The starting design is a nanobody (VHH) of 121 residues, modelled against a DUF3562 domain-containing protein from Microbacteriaceae. Residues are numbered sequentially along each chain, not by an antibody scheme.

Target sequence: MDSKQEKNAVDDVVRRLEVRYADLPTGRVKSVVTECHGSLSDKPIRDFIPVLVEHAARSQLRAERDAAPFEAPHAA

Starting nanobody: EVQLVESGGGTVQPGGSLRLSCEVSGTSIRILFMGWDRQAPGKQRELVATILSDGGILYADSVKGRFAISRDKDKNTVYLEMNNLKPEDTAVYYCDVAYIYRGSYGTFYSWGQGTQVTVSS

Folding the sequences together gives this model.
């Protein structure tokens, strides 16, 4: 997988996760995916990077919700 | 920072078997995935196998059906059972890990110092 194909596949990860985590602040999913992608820059083999990035980002977003559950603003 | 300790490498004849182990140590970490890469002398490093924290598994085509990756869910230890070994499997095998710290503010990736596997007649 070349770097253009990798970038496109990671962009697809962002789009999929934005749908799944639509309740998070705008830009948070993209920030997490971008961070996960950058953290794997030292991994030499790139063929599975989009799969690994998606897994890592999904796990990170889930961990954030578990550690500090979102609370709705007070309506009254 | 985590520490990775690989073991189980050695010399075997073609058709033989070996089991690699990698123990990942670190306080308050949550593993995202673990796996094995390898590098033969004068060759590029290549992926062998990866196991995801949800149980998903990835293999290189060259090892499918011969190698099996697994993880000890009670410990942060990953195994690679290598069967029907061939001379082309000769390489240094590196354990790798991606993880987050509890209360996480980022993803981290590390790899070990490697263990030698030699397959020779």
């Amino acid at each position: 997988m070349d770097s253009k194909q990798e970038k496109n596949a990671v962009d697809d990860v962002v789009r999929r996760l934005e749908v799944r985590y639509a309740d998070l602040p705008t830009g948070r999913v993209k920030s997490v995916v971008t961070e996960c992608h950058g953290s794997l820059s030292d991994k030499p083999i790139r063929d599975f990077i989009p799969v690994l990035v998606e897994h890592a980002a999904r796990s990170q977003l889930r961990a954030e919700r578990d550690a500090a559950p979102f609370e709705a603003p007070h309506a009254a | 920072e985590v520490q990775l300790v690989e073991s189980g490498g050695g010399t075997v004849q073609p058709g033989g078997s070996l089991r690699l182990s990698c123990e990942v140590s670190g306080t308050s970490i949550r593993i995202l995935f673990m796996g094995w890469d390898r590098q033969a002398p004068g060759k590029q490093r290549e992926l062998v196998a990866t196991i995801l924290s949800d149980g998903g598994i990835l293999y290189a085509d060259s090892v499918k059906g011969r190698f099996a990756i697994s993880r000890d869910k009670d410990k942060n230890t990953v195994y690679l059972e290598m069967n029907n070994l061939k001379p082309e499997d000769t390489a240094v095998y590196y354990c790798d890990v991606a993880y987050i710290y509890r209360g996480s503010y980022g993803t981290f990736y590390s790899w070990g110092q490697g263990t030698q596997v030699t397959v020779s007649s």

The nanobody lies across two helical stretches of the target and the loop between them. CDR1 and CDR2 gather around the target's His55, while CDR3 runs along its Glu35, Ser39 and Leu40. In the target's loop, Lys43 forms salt bridges with binder Asp37 and Asp96, and Pro44, Ile45 and Phe48 rest against the framework. All structures and changes in binding described here are computed, and none has been confirmed by measurement.

The first trial is p.Ser104Thr, at a CDR3 serine that only grazes the target's Gln60. Should this mutation be adopted, the target is predicted to be held about as tightly as before. The threonine finds no lasting partner, so its extra methyl group probably has nothing to pack against. The starting design is retained.

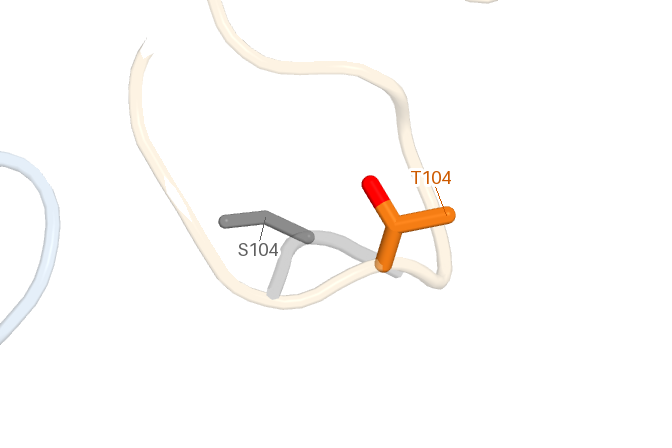
The site of p.Ser104Thr, with the old binder laid onto the new pose, the old side chain gray and the new one orange; target residues, blue in the close-ups, are too distant to be drawn here. Each close-up shows one of several predicted models, with close polar atoms joined by dashes; some don't hold up in repeat predictions, and the text doesn't count them.

Trial 2, p.Arg30Leu, replaces a CDR1 arginine that brushes the target's Ser59 and Ala63. In a word, the predicted effect is neutral. Leucine makes no steady contact, which suggests that the arginine's charge contributes little here and that a hydrophobic group has nowhere to settle. The mutation is not kept.

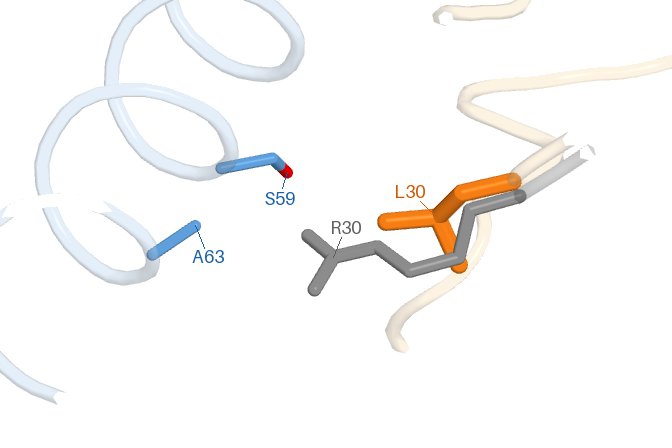
The p.Arg30Leu mutation beside target Ser59 and Ala63.

In trial 3, p.Ile100Val shortens a CDR3 residue in faint contact with the target's Gln60. Computed binding is neither helped nor hurt appreciably. Valine skims Gln60 just as isoleucine does, so the missing carbon was probably doing little. Ile100 stays.

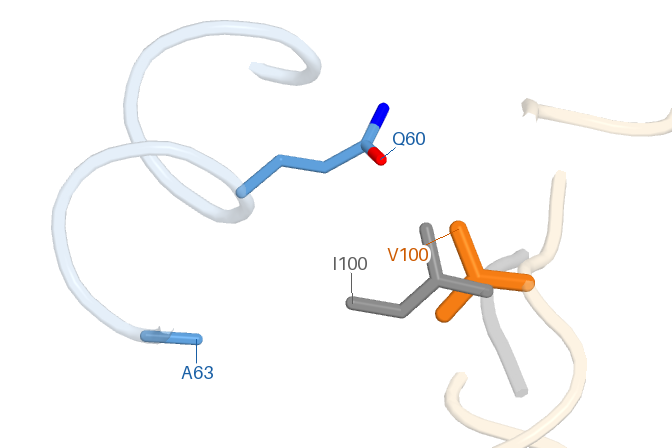
The p.Ile100Val mutation with target Gln60 and Ala63.

Trial 4 returns to the serine at the fringe of the target's Gln60, with p.Ser104Arg. With arginine installed, the nanobody is expected to be a roughly equivalent binder. Despite its reach and charge, the new side chain establishes no stable contact and presumably remains in solvent. It is not adopted.

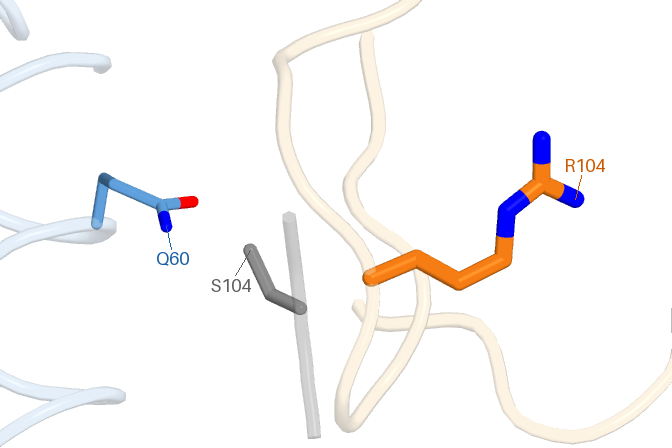
The p.Ser104Arg mutation near target Gln60.

Trial 5, p.Ser104Ala, removes the hydroxyl from the same lightly touching serine. The target is predicted to be held about equally tightly. Alanine has no steady contact either. Since small, branched and long charged replacements all fare alike, position 104 appears to lie outside the working interface, and the starting design remains the best so far.

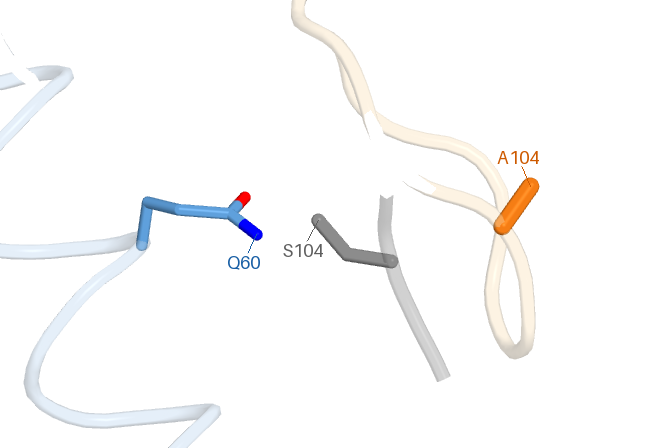
The p.Ser104Ala mutation near target Gln60.

Trial 6 combines p.Leu58Ile + p.Gly106Glu. Binder Leu58, in CDR2, packs against the target's Phe48, and Gly106, in CDR3, just reaches its Glu35. The prediction, in a word, is better. Ile58 still lies against Phe48, while Glu106 brings a negative charge close to that of Glu35, which would ordinarily be unfavorable. The contacts do not explain the gain, and neither mutation can be credited alone. Both are carried forward in the new best design so far.

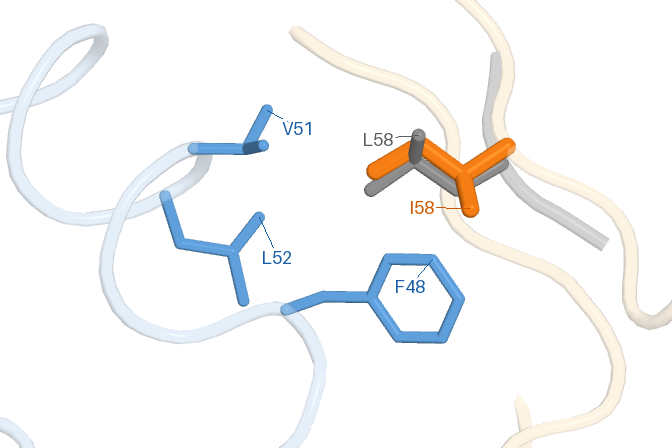
The p.Leu58Ile mutation with target Phe48, Val51 and Leu52.

Trial 7 is p.Thr107Tyr. This CDR3 threonine sits against the target's Ser39 and makes backbone hydrogen bonds with Glu35 and Ser39. On evaluation, the mutation hurts predicted binding. Tyrosine spreads over target Glu35, Cys36, Ala56 and Gln60, but the hydrogen bonds disappear. The bulky ring probably holds the loop away from the helix, and broader packing does not make up for it. Thr107 is retained.

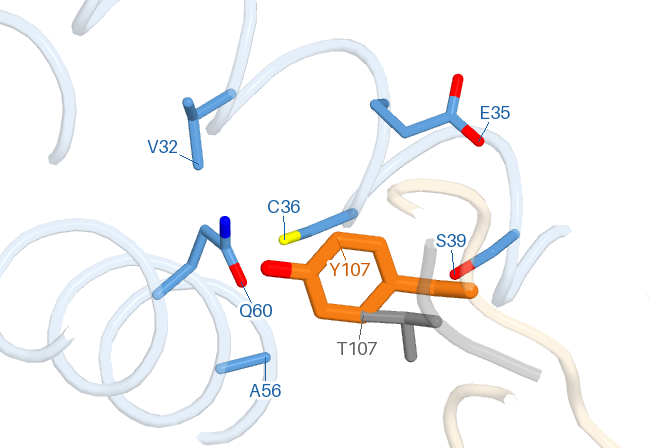
The p.Thr107Tyr mutation among target Val32, Glu35, Cys36, Ser39, Ala56 and Gln60.

In trial 8, p.Phe33Asp changes a CDR1 ring that rests on the target's Leu40 and Leu52. With aspartate installed, the nanobody is predicted to be a far inferior binder. The complex can no longer be modelled with confidence, so no new contacts can be described. A likely cause is that a short carboxylate neither covers the leucines nor tolerates being shielded from water beside them. Phe33 stays.

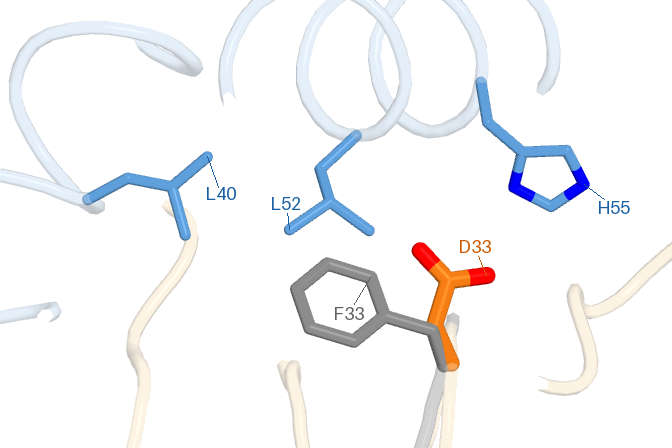
The p.Phe33Asp mutation with target Leu40, Leu52 and His55.

Trial 9, p.Tyr109Arg, concerns the CDR3 tyrosine lying across the target's Leu40, Asp42 and Lys43. Should it be adopted, the target is expected to be held much more weakly. No reliable binding arrangement emerges. Arginine might in principle pair with Asp42, but it gives up a broad aromatic face and would bring positive charge near Lys43, either of which could account for the loss. The tyrosine is kept.

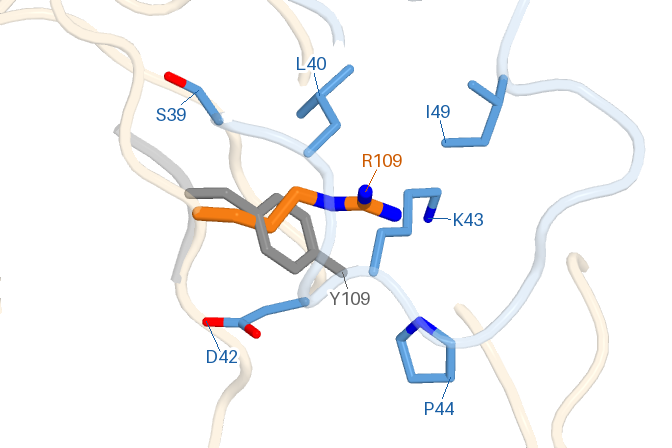
The p.Tyr109Arg variant laid onto the earlier design's pose, with target Ser39, Leu40, Asp42, Lys43, Pro44 and Ile49.

Trial 10 is p.Ile100Arg, at an isoleucine that has no steady target contact in the best design so far. The computed verdict is better. Arginine donates a hydrogen bond to the backbone of target Ala56, and the close approach of binder Glu106 to target Glu35 disappears. Its length and polar tip seem to reach a partner unavailable to isoleucine or valine, and easing the repulsion may also help. Arg100 joins the best design so far.

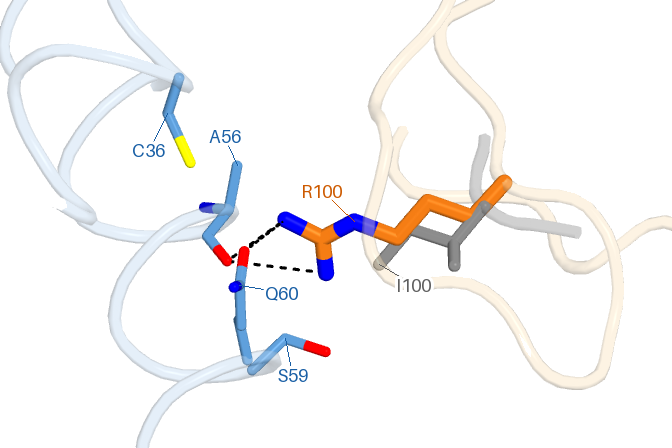
The p.Ile100Arg mutation with target Cys36, Ala56, Ser59 and Gln60.

In trial 11, p.Leu52Val shortens the binder's own Leu52, a CDR2 residue packed against the target's His55. This hurts predicted binding severely. Valine still touches His55, but binder Leu32 and Ser53 lose their hydrogen bonds to it. Binder Asp54 trades its packing on His55 for a hydrogen bond, and Arg100 gains contact with target Gln60, evidently without compensating. The leucine probably sets the spacing that lets its neighbors engage the histidine, and it is retained.

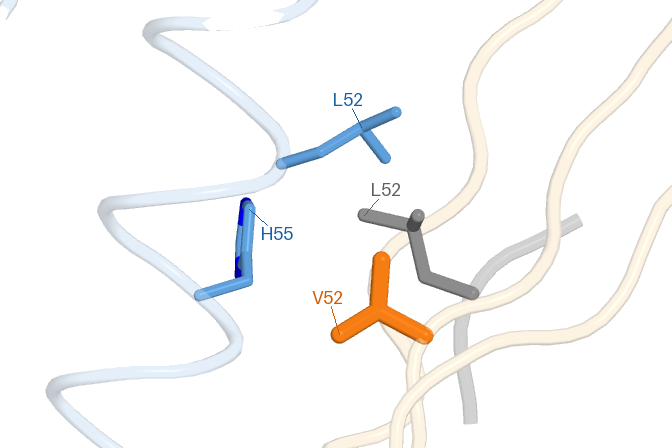
The binder's p.Leu52Val mutation with target Leu52 and His55.

Trial 12, p.Asp96Gln, removes the charge from a CDR3 residue that forms a salt bridge with the target's Lys43. The resulting nanobody is predicted to be a much inferior binder. Glutamine still hydrogen-bonds to the lysine, while binder Leu32 loses its packing against target Ala56. A neutral hydrogen bond appears to be a poor substitute for the charge pair, and the longer side chain may also shift the fit. Asp96 stays.

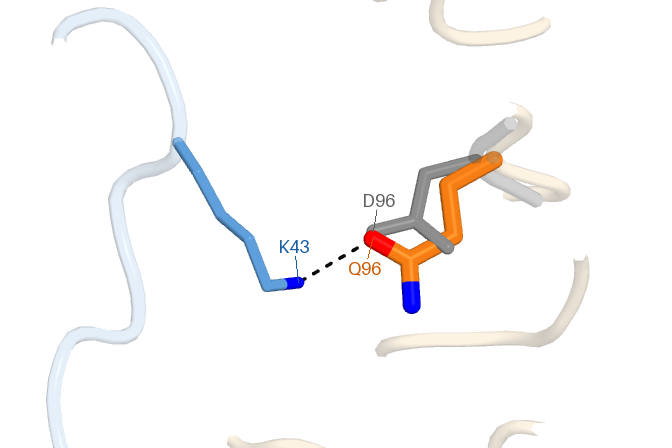
The p.Asp96Gln mutation with target Lys43.

Trial 13 combines p.Leu32Arg + p.Ser53Arg. Binder Leu32 packs against the target's Ala56 and has a backbone hydrogen bond with His55, to which binder Ser53 also hydrogen-bonds. Should both mutations be adopted, the predicted hold on the target is far weaker. The variant cannot be placed confidently on the target. Long cationic side chains may crowd this close-fitting site and repel each other, although their separate effects are unknown. Neither is kept.

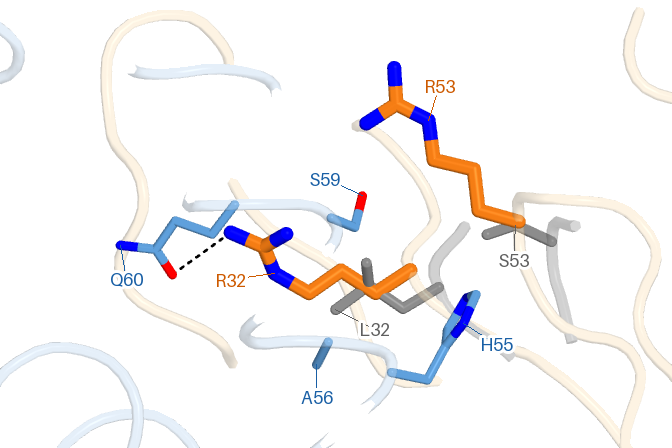
The p.Leu32Arg + p.Ser53Arg mutations with target His55, Ala56, Ser59 and Gln60.

Trial 14, p.Asp54Tyr, alters another CDR2 residue that leans on the target's His55. In a word, the prediction is worse. Tyrosine also packs against the histidine, so the contacts offer no clear explanation. The small acidic side chain may simply suit this spot better than a large neutral ring, and Asp54 is retained.

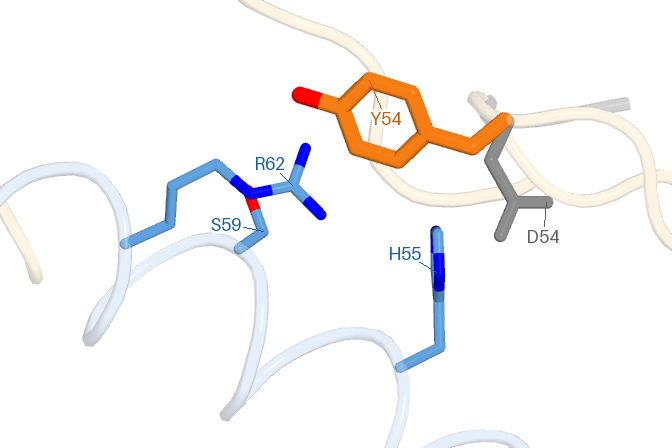
The p.Asp54Tyr mutation with target His55, Ser59 and Arg62.

In trial 15, p.Tyr105Ser replaces a CDR3 ring that lies against the target's Gln60. The mutation helps computed binding. Serine keeps the contact with Gln60, and nearby binder Thr107 gains a further hydrogen bond to target Glu35. Removing bulk plausibly lets the loop settle more closely against the target. Ser105 becomes part of the best design so far.

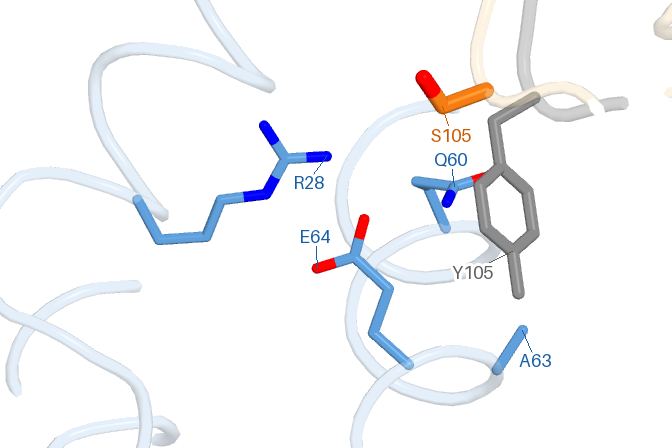
The p.Tyr105Ser mutation with target Arg28, Gln60, Ala63 and Glu64.

Trial 16, p.Arg100Asp, reverses the charge of the residue that now bonds to the target's Ala56 backbone and packs along its Gln60. With aspartate installed, the nanobody is expected to be a far poorer binder. Asp100 only grazes Gln60, binder Ser105 loses its contact with that residue, and Thr107 loses its added bond to target Glu35. Aspartate is short and cannot donate a hydrogen bond to a backbone carbonyl, and the wider losses suggest that arginine also steadies the loop. Arg100 stays.

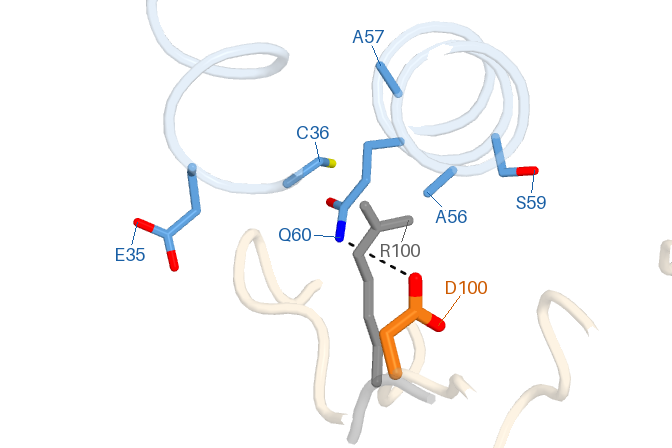
The p.Arg100Asp mutation with target Glu35, Cys36, Ala56, Ala57, Ser59 and Gln60.

Trial 17 is p.Thr50Leu, at a CDR2 threonine that scarcely reaches the target's Leu52. Should it be adopted, the target is predicted to be held more tightly. The new leucine packs against target Leu52, and binder Phe33 gains contact with target Lys43, although binder Leu47 leaves target Ile45. A longer, nonpolar side chain probably fills space beside the target's leucine that threonine leaves open. Leu50 is carried into the best design so far.

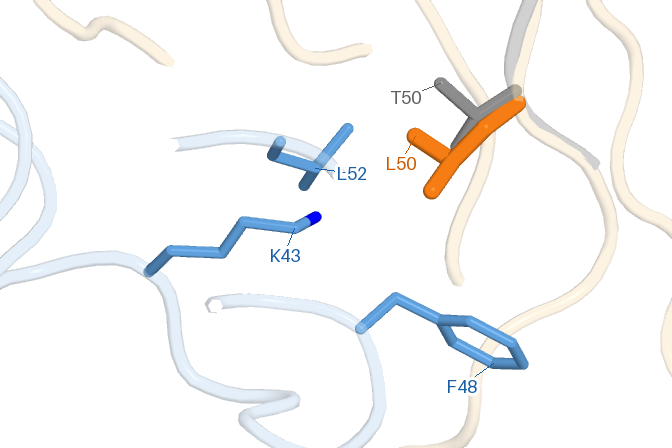
The p.Thr50Leu mutation with target Lys43, Phe48 and Leu52.

Trial 18 combines p.Leu52Gln + p.Arg100Thr, replacing the binder leucine that packs on target His55 and the arginine that engages target Ala56 and Gln60. The computed result is much worse. Gln52 touches the target's Leu52 and His55, but Thr100 has no steady partner. Binder Arg30 gains a hydrogen bond to target Ser59 and Leu47 returns to target Ile45, apparently to little benefit. Losing the arginine's contacts and putting a polar amide beside a leucine could each contribute, and the trial cannot separate them. Neither mutation is kept.

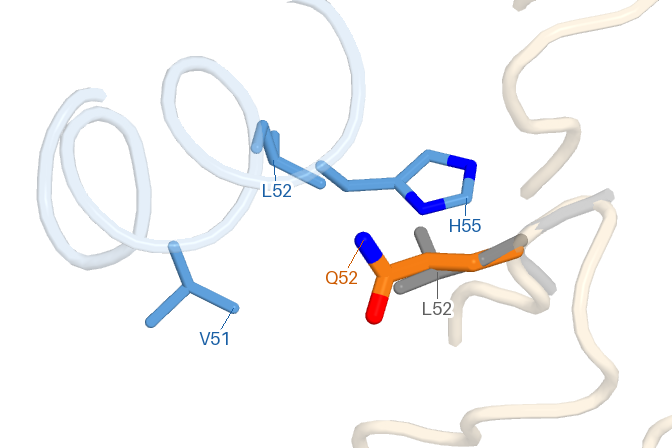
The binder's p.Leu52Gln mutation with target Val51, Leu52 and His55.

The best design overall is that of trial 17, which carries p.Thr50Leu + p.Leu58Ile + p.Ile100Arg + p.Tyr105Ser + p.Gly106Glu. It is predicted to bind far better than the starting design, and its interface is modelled with confidence.

Final nanobody: EVQLVESGGGTVQPGGSLRLSCEVSGTSIRILFMGWDRQAPGKQRELVALILSDGGIIYADSVKGRFAISRDKDKNTVYLEMNNLKPEDTAVYYCDVAYRYRGSSETFYSWGQGTQVTVSS

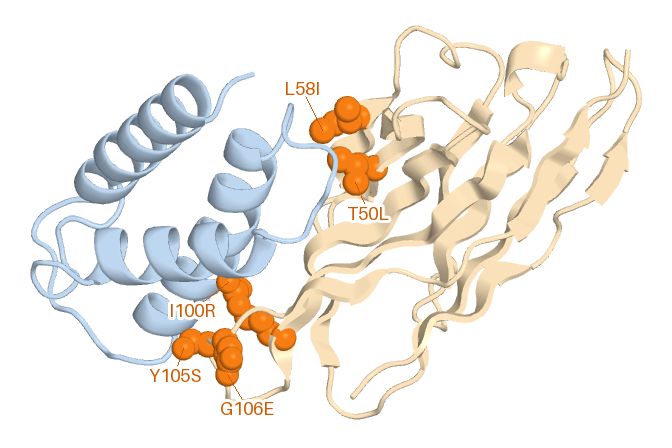
The whole final complex, with the target pale blue, the binder pale orange and the side chains that differ from the start shown as orange spheres.

Against this target, the predictions favor nonpolar cover for its Leu40, Phe48 and Leu52, supplied by aromatic rings at binder positions 33 and 109, leucine at 50, and the Leu47 and Ile58 beside Phe48. The target's Lys43 is best met by a negative charge at binder position 96. Its His55 calls for a close fit from binder Leu32, Leu52, Ser53 and Asp54. In CDR3, the predictions favor a long hydrogen-bond donor, arginine, at 100 to reach the target's Ala56 backbone, and small hydroxyl-bearing residues at 105 and 107 to lie against its Gln60, Glu35 and Ser39. Binder positions 30 and 104 appear indifferent to the replacements tried.

The changes to avoid, on these predictions, are charged replacements for the rings at binder positions 33 and 109, loss of the charge at 96, an acid at 100, a shorter side chain at 52, paired arginines at 32 and 53, and bulky rings at 54, 105 or 107. Touching more of the target is not enough if it costs the hydrogen bonds that seat the loops.